Scientist: An aspartate on a helix, hydrogen-bonded to two loops of a nanobody, marks this site on an autophagy-related protein from Paramecium.

The target is: MNAQTKSSFKERHTLEERIKLYQTKQLAYPSKILIILEQFIDSSSTSQLQQQHIIKRCAADPEQLMVTFEGDISLLFKKKIPKAQHISLFFFINNVLPQKDQTMGQLQKKMQDQEDGFLYIQVKSLETLGSL

The starting nanobody is: EVQVVESGGGLVQPGGSLRLSCAASGFTPSNPPSDFAWYRQAPGNQHERVAIIAISGITTYRDSVKGRFTISRDNAKNTGYLQMNSLKSEDTAVYYCATLTPVGLGWGPSQRYWGQGTQVTVSS

Predicted structure:
């Protein structure tokens, strides 16, 4: 069992390590929005799609809308799960659902982590939306 | 290389219609454009976003064009379209198409590519 797949990015890395990683990647991609994407694991959920805490790293164009970012990520998740088209994904930043027409740059300015600089986005699923 | 080419601009009377096309090349079927977007710029003004259509088909519009403009995409041709109806003199501008490579999982960044623009003039 891989301990890194069970823990959040902040649990895996000290603040000093996260700051250094952010600075290194900002130098490499100075005009991009640096995102830590995490799948939230809710122990009270009955979802069959729950996995260990999964961490992905993204660099997004500052003018990309949240709605288009959600589409890109949803397409990737659809490929991994046979019933993904019946499962809605929700994207949270600081426990808030962002507005679809906000840009990644606007979200960074408003909601980036105050200590390390990354934009943290949590992906959650809810099973009940496809009952028709 | 990704390239974006607009077409379909022209001179039209108020109340008229135009259909703009945006041809994107350099994408693969498994990695299509994340969006097609239309921006416009009138002389002396800043660029303004007109409409965006995501890969999912979800659209957003500038308030001043809602109900008059319709954005669409044909993923088989990697082509976006902007149907502009009930045109007004205030719609006069150079219209730019933009497309975005999809965000991947990894630090390799998405990139936005722009066309050179197509002139739309609405004049009585």
């Amino acid at each position: 069992m891989n301990a890194q797949t069970k823990s959040s990015f902040k649990e895996r890395h000290t603040l000093e390590e996260r700051i250094k990683l952010y600075q290194t990647k900002q130098l490499a991609y100075p005009s991009k929005i640096l995102i830590i994407l995490e799948q939230f694991i809710d122990s009270s959920s009955t979802s069959q799609l729950q996995q260990q805490h999964i961490i992905k790293r993204c660099a997004a164009d500052p003018e990309q809308l949240m709605v288009t970012f959600e589409g890109d990520i949803s397409l990737l998740f659809k490929k991994k799960i046979p019933k993904a088209q019946h499962i809605s994904l929700f994207f949270f930043i600081n426990n808030v659902l962002p507005q679809k027409d906000q840009t990644m740059g606007q979200l960074q300015k408003k909601m980036q982590d105050q200590e390390d600089g990354f934009l943290y986005i949590q992906v959650k699923s809810l099973e009940t939306l496809g009952s028709l | 290389e990704v390239q974006v080419v607009e077409s379909g601009g022209g001179l039209v009377q108020p109340g008229g219609s135009l259909r703009l096309s945006c041809a994107a090349s350099g994408f693969t079927p498994s990695n299509p454009p994340s969006d097609f977007a239309w921006y416009r710029q009138a002389p002396g003004n800043q660029h303004e976003r007109v409409a965006i259509i995501a890969i999912s088909g979800i659209t957003t519009y500038r308030d001043s064009v809602k109900g008059r403009f319709t954005i669409s995409r044909d993923n088989a041709k990697n082509t976006g379209y902007l149907q502009m109806n009930s045109l007004k003199s205030e719609d006069t501008a150079v219209y730019y198409c933009a497309t975005l490579t999809p965000v991947g999982l990894g630090w390799g960044p998405s990139q936005r590519y722009w066309g050179q623009g197509t002139q739309v003039t609405v004049s009585s």

Numbering is sequential along each chain, not by an antibody scheme. How are variants compared?

Colleague: Each is set against the template, the best binder so far. The structures are modelled and the binding effects predicted from them, so nothing is measured.

Scientist: Would changing the binder's I to Q at position 55, S to Y at 110 and R to N at 112 likely compromise its hold?

Colleague: Yes, severely, the prediction says. In the template, I55 rests on target G71, and S110 hydrogen-bonds to target K32 and D61. A tyrosine may crowd that spot, but the variant has no reliable placement to inspect.

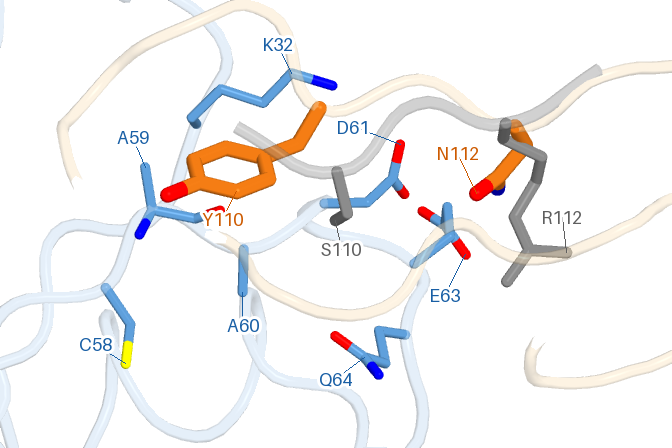
S to Y at 110 and R to N at 112, overlaid on the template's pose near target K32 and D61, with old side chains gray, new ones orange and target residues blue. Throughout, dashed lines are the polar contacts of just the one model drawn; the text goes by what most predictions agree on, which may be fewer bonds.

Scientist: Is the effect of S to D at position 56 and T to L at 60 on affinity positive, negative, or null?

Colleague: Positive, as predicted, and this becomes the template. In CDR2, T60 only grazes target L65, whereas L60 packs against target D101. D56 gains a faint contact with target G71, and framework R49 settles against target L65. Added packing plausibly outweighs a lost bond from binder S34 to target Q64.

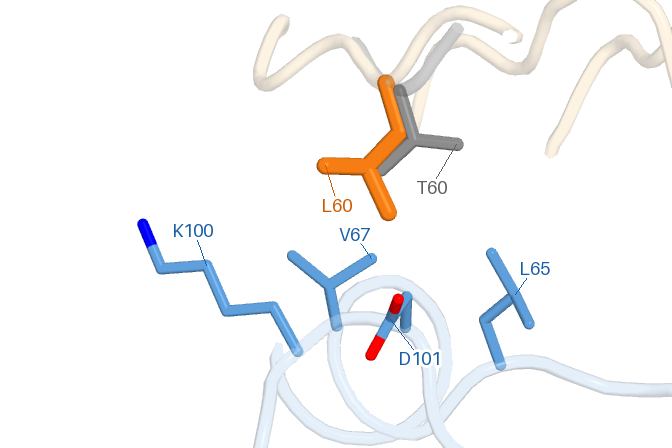
T to L at 60, beside target L65, V67, K100 and D101.

Scientist: Judge the variant with G to D at position 108 and S to T at 110: does binding drop?

Colleague: No, predicted binding holds about steady, and the template stays. Position 108 skims target A59 either way. T110 loses a backbone bond to that alanine but keeps the bonds to target K32 and D61, perhaps because threonine is also small and carries a hydroxyl.

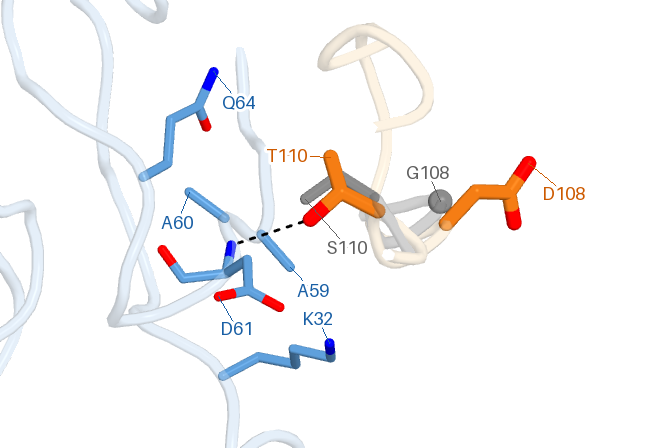
S to T at 110 and G to D at 108, near target K32, A59 and D61.

Scientist: Would I to V at position 58, S to G at 110 and R to D at 112 loosen the hold?

Colleague: Yes, a large loss is expected, with no dependable pose. The template's I58 touches target V67, and its R112 forms a salt bridge with target D61. Aspartate could repel that partner, while glycine removes the hydroxyl that bonds to its backbone.

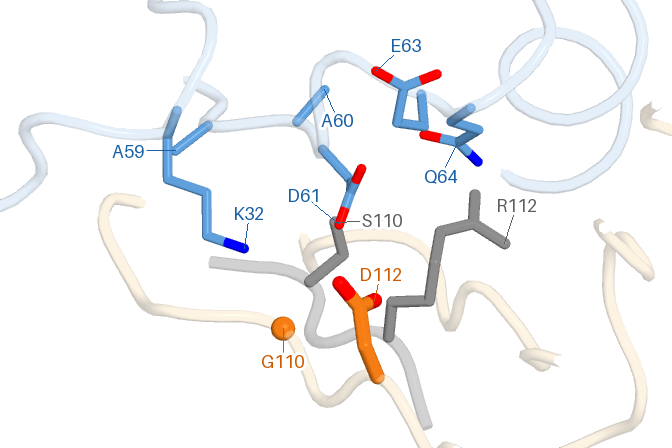
S to G at 110 and R to D at 112, near target D61, E63 and Q64.

Scientist: What is the effect on affinity of S to H at position 34, D to L at 35 and S to D at 110?

Colleague: Strongly negative in the prediction. The original residues meet target D72, T68 and D61, respectively. A carboxylate beside acidic target D61 may be unwelcome, though no convincing complex emerges to show it.

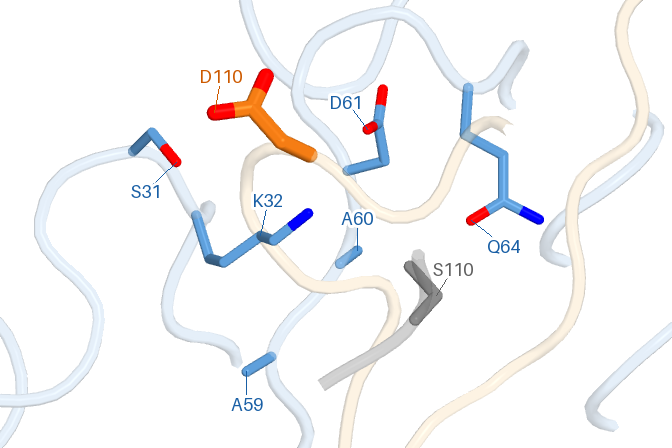
S to D at 110, overlaid on the template's pose near target K32 and D61.

Scientist: Judge L to A at position 60, L to F at 105 and W to G at 107: does binding drop?

Colleague: Yes, modelled binding drops sharply. A60 no longer reaches target D101, and G107 gives up tryptophan's broad contact with target residues including L34, I36 and F118. F105 touches more of the target than leucine does, but the three effects cannot be separated.

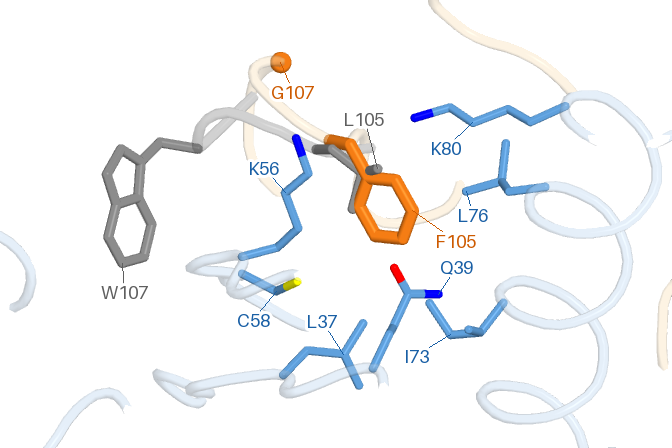
W to G at 107 and L to F at 105, with the old binder overlaid on the new pose near target L37, I73 and L76.

Scientist: Would G to R at position 104, W to G at 107 and Q to S at 111 compromise the hold?

Colleague: Unlikely; the predicted hold is about the same, so the template stays. Positions 104 and 111 touch the target lightly before and after. Tryptophan's packing vanishes while binder L105 gains target C58, suggesting that the large ring matters less than its contacts imply.

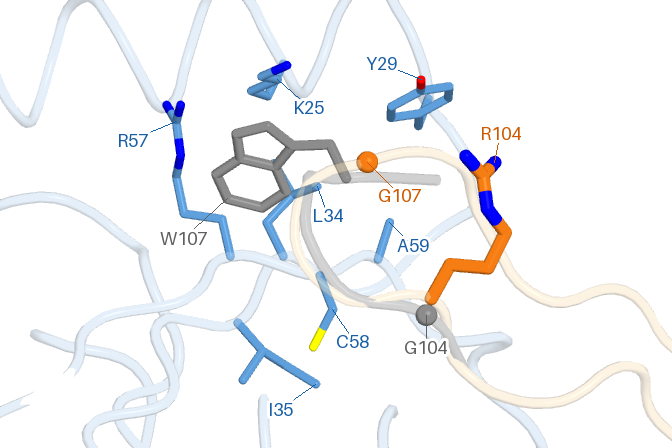
W to G at 107 and G to R at 104, near target Y29, R57 and C58.

Scientist: Is V to Y at position 103 with W to L at 107 positive, negative, or null for affinity?

Colleague: Negative, by prediction. Y103 gains a hydrogen bond to target Q64 but loses valine's backbone bond to target D72. L107 finds no lasting contact, and binder G106 loses its backbone pairing with target R57. The bulky tyrosine may displace CDR3.

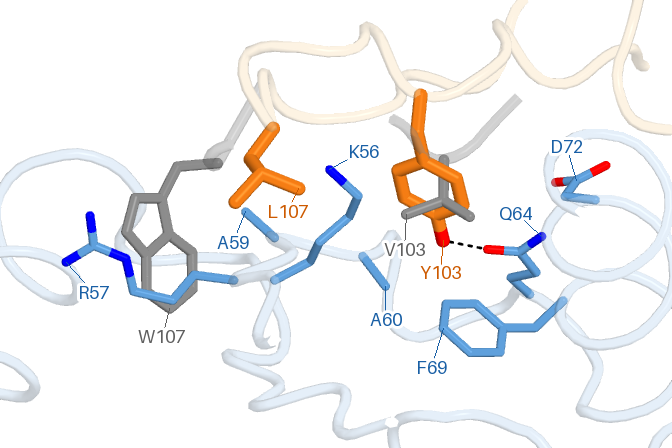
V to Y at 103 and W to L at 107, near target R57, Q64, F69 and D72.

Scientist: Judge D to P at position 35, L to W at 60 and S to R at 110: does binding drop?

Colleague: Yes, computed binding falls steeply, and the pose is uncertain. The template uses these positions to reach target T68, D101 and D61, respectively. Proline restricts the backbone and the other two add bulk, so any could spoil the fit.

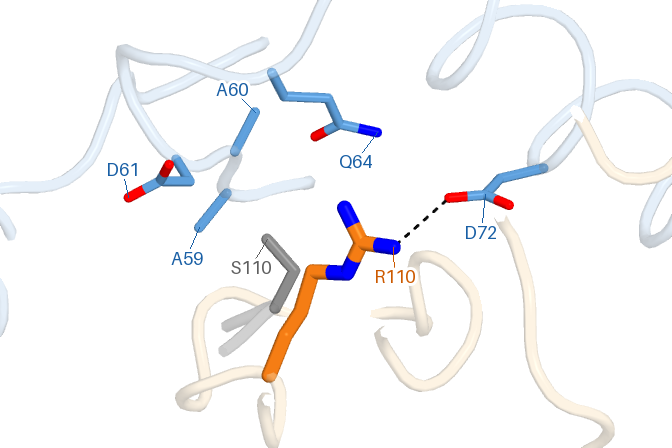
S to R at 110, near target A59, D61 and Q64.

Scientist: Would S to L at position 34 and P to D at 109 weaken the hold?

Colleague: Yes, it is expected to weaken greatly. L34 still touches target D72 but cannot supply serine's hydrogen bond. D109 abandons proline's packing against target Y29, K32 and A59, a surface that seems to suit a rigid nonpolar ring.

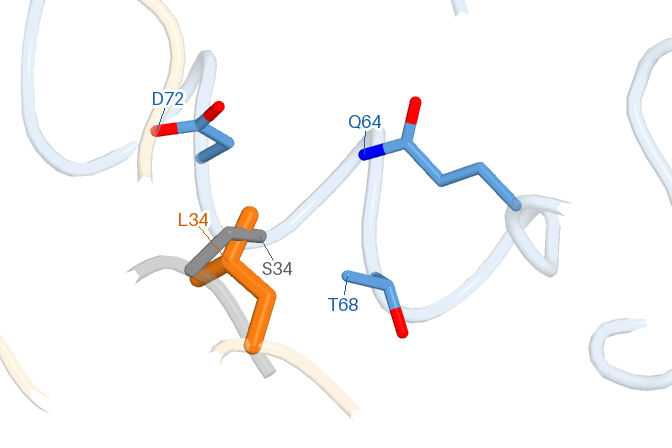
S to L at 34, beside target Q64, T68 and D72.

Scientist: What is the effect on affinity of A to N at position 54, W to G at 107 and G to P at 108?

Colleague: Positive in the prediction, and all three enter the template. N54 keeps alanine's contact with target T68 and adds a hydrogen bond to the backbone of target V67, while binder P32 gains target L75. G107 sheds tryptophan's packing, and P108 makes no stable contact. The new bond may help, as might a stiffer loop.

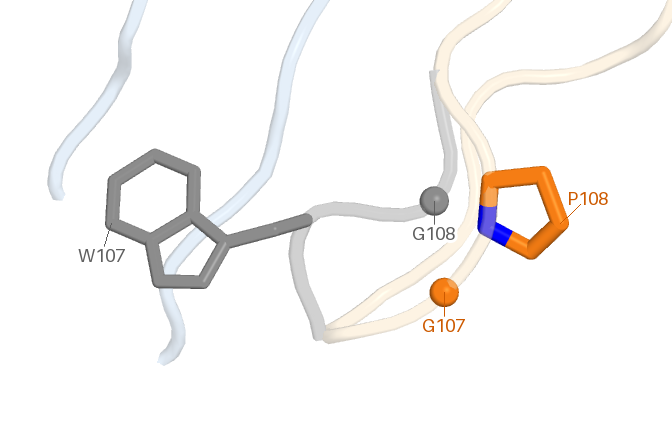
W to G at 107 and G to P at 108, with the old binder overlaid on the new pose and no target residue close enough to draw.

Scientist: Judge I to T at position 52, G to S at 104 and L to F at 105: does binding drop?

Colleague: No, predicted binding climbs, making this the template. F105 keeps leucine's contacts with target K56 and L76 and trades target C58 for L37, I73 and F77. T52 stays against target L65, and S104 remains peripheral. The ring plausibly fills that hydrophobic patch better, though its contribution is not isolated.

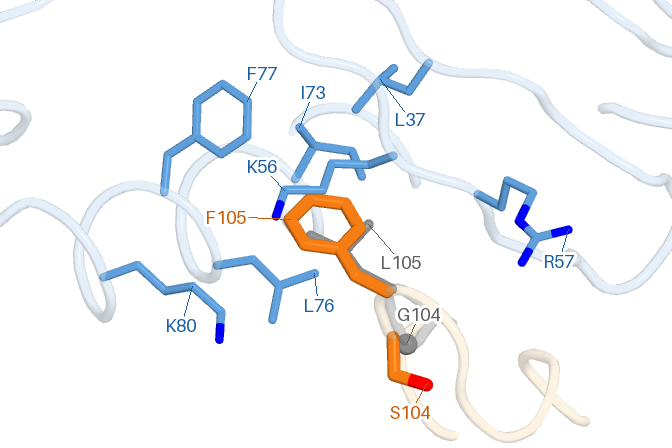
L to F at 105 and G to S at 104, near target L37, I73, L76 and F77.

Scientist: Would P to R at position 32, S to G at 34 and V to I at 103 compromise the hold?

Colleague: Yes, badly, as modelled. CDR1 loses proline's packing against target L75 and serine's bond to target D72. I103 adds target C58 and I73, but binder S110 loses its bonds to target A59 and D61. The extra packing apparently cannot compensate.

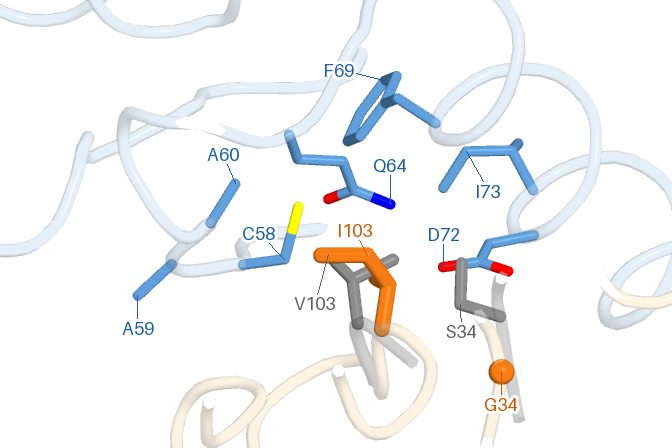
V to I at 103 and S to G at 34, near target F69, D72 and I73.

Scientist: Are S to R at position 30, S to Y at 34 and S to A at 110 together positive, negative, or null?

Colleague: Negative for predicted affinity. R30 loses a backbone bond to target K79, and Y34 swaps the bond to target D72 for packing. A110 keeps its backbone bonds but, lacking a hydroxyl, loses those to target D61 and Q64.

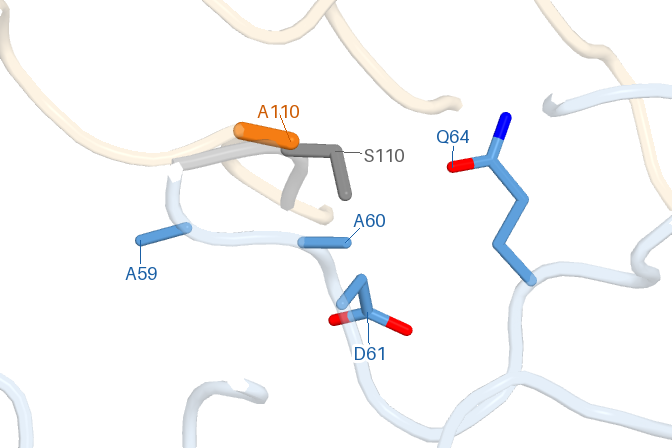
S to A at 110, beside target A59, D61 and Q64.

Scientist: Judge F to Y at position 105 and G to E at 106: does binding drop?

Colleague: No, computed binding stays about level, and the template is kept. Y105 bonds to target Q39 but leaves target I73 and F77. E106 retains the backbone pairing with target R57 and adds a salt bridge to it. Polar gains may offset lost hydrophobic contact.

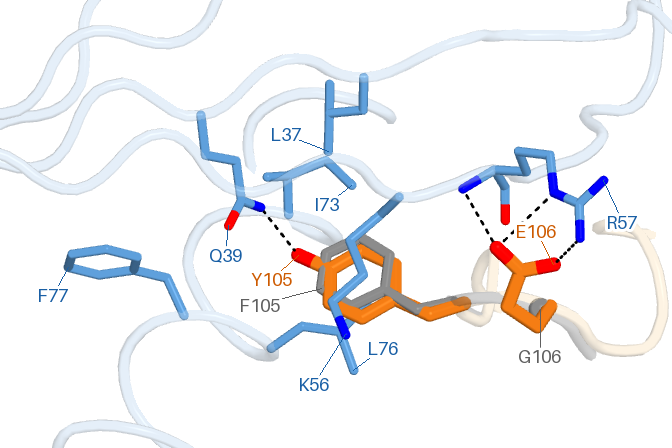
F to Y at 105 and G to E at 106, near target Q39, R57 and L76.

Scientist: Would S to T at position 34, N to D at 54 and G to K at 106 loosen the hold?

Colleague: Yes, a major loss is predicted, without a trustworthy pose. The original residues bond to target D72, V67 and R57, respectively. Aspartate lacks asparagine's side-chain hydrogen-bond donor, and lysine might repel the target's arginine, but both explanations are conjecture.

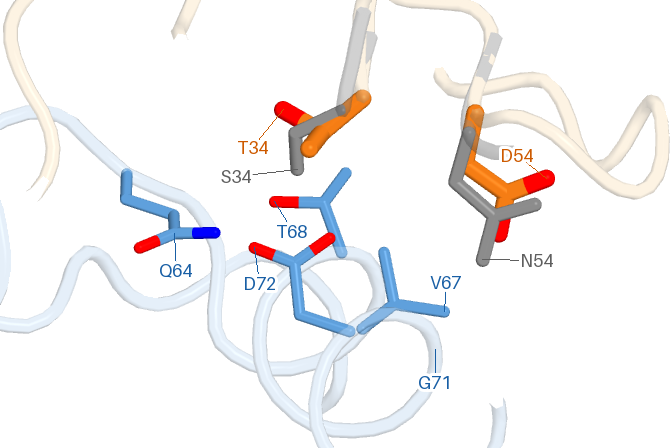
N to D at 54 and S to T at 34, near target V67, T68 and D72.

Scientist: What is the effect on affinity of I to L at position 58, V to L at 103 and P to N at 109?

Colleague: Strongly negative, as computed. Both leucines preserve the earlier contacts. N109 bonds to target A59 but leaves target Y29 and K32, and binder S110 and R112 each lose a backbone bond. This hints that proline holds its neighbours in place.

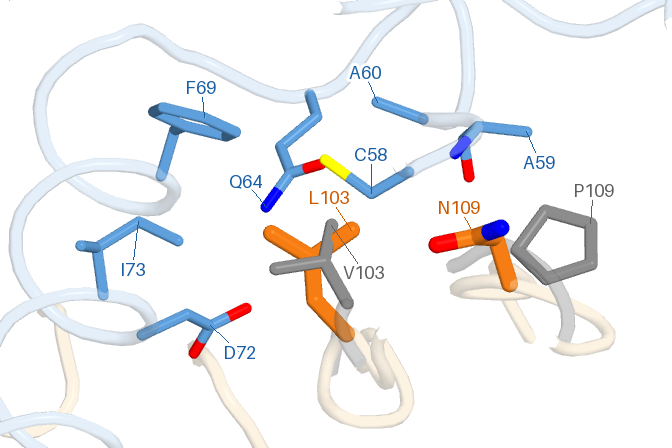
V to L at 103 and P to N at 109, near target A59, F69 and D72.

Scientist: Which design comes out best overall?

Colleague: The template carrying T52, N54, D56, L60, S104, F105, G107 and P108. Its interface is confidently modelled, and it is predicted to bind far better than the start.

Its sequence is: EVQVVESGGGLVQPGGSLRLSCAASGFTPSNPPSDFAWYRQAPGNQHERVATINIDGITLYRDSVKGRFTISRDNAKNTGYLQMNSLKSEDTAVYYCATLTPVSFGGPPSQRYWGQGTQVTVSS

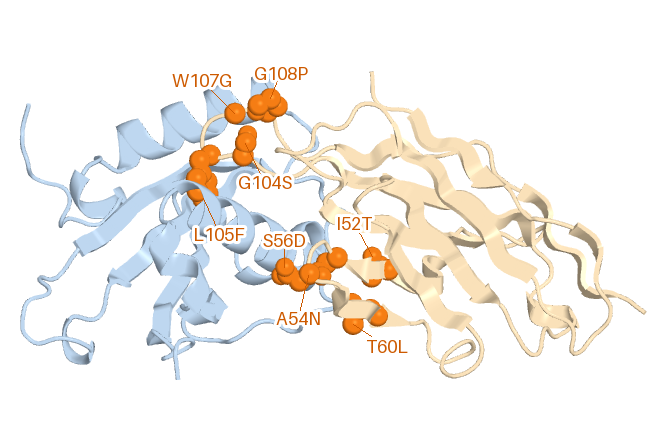
The final complex, with the target pale blue, the binder pale orange and side chains that differ from the start as orange spheres.

Scientist: What does this target want from a binder?

Colleague: In CDR3, the predictions favor a compact valine at 103 against target F69 and D72, an aromatic ring at 105 by target L37 and L76, and backbone pairing from 106 to target R57. They also favor proline at 109 against target Y29 and a small hydroxyl side chain at 110 beside target D61. Tryptophan at 107 appears dispensable.

Elsewhere, they favor serine at 34 for target D72, asparagine at 54 for the backbone of target V67, and leucine at 60 by target D101. Because the changes come in groups, each preference is an inference. The predictions argue against replacing binder S34 or P109, enlarging V103, or giving position 110 bulk, charge or a residue without a hydroxyl.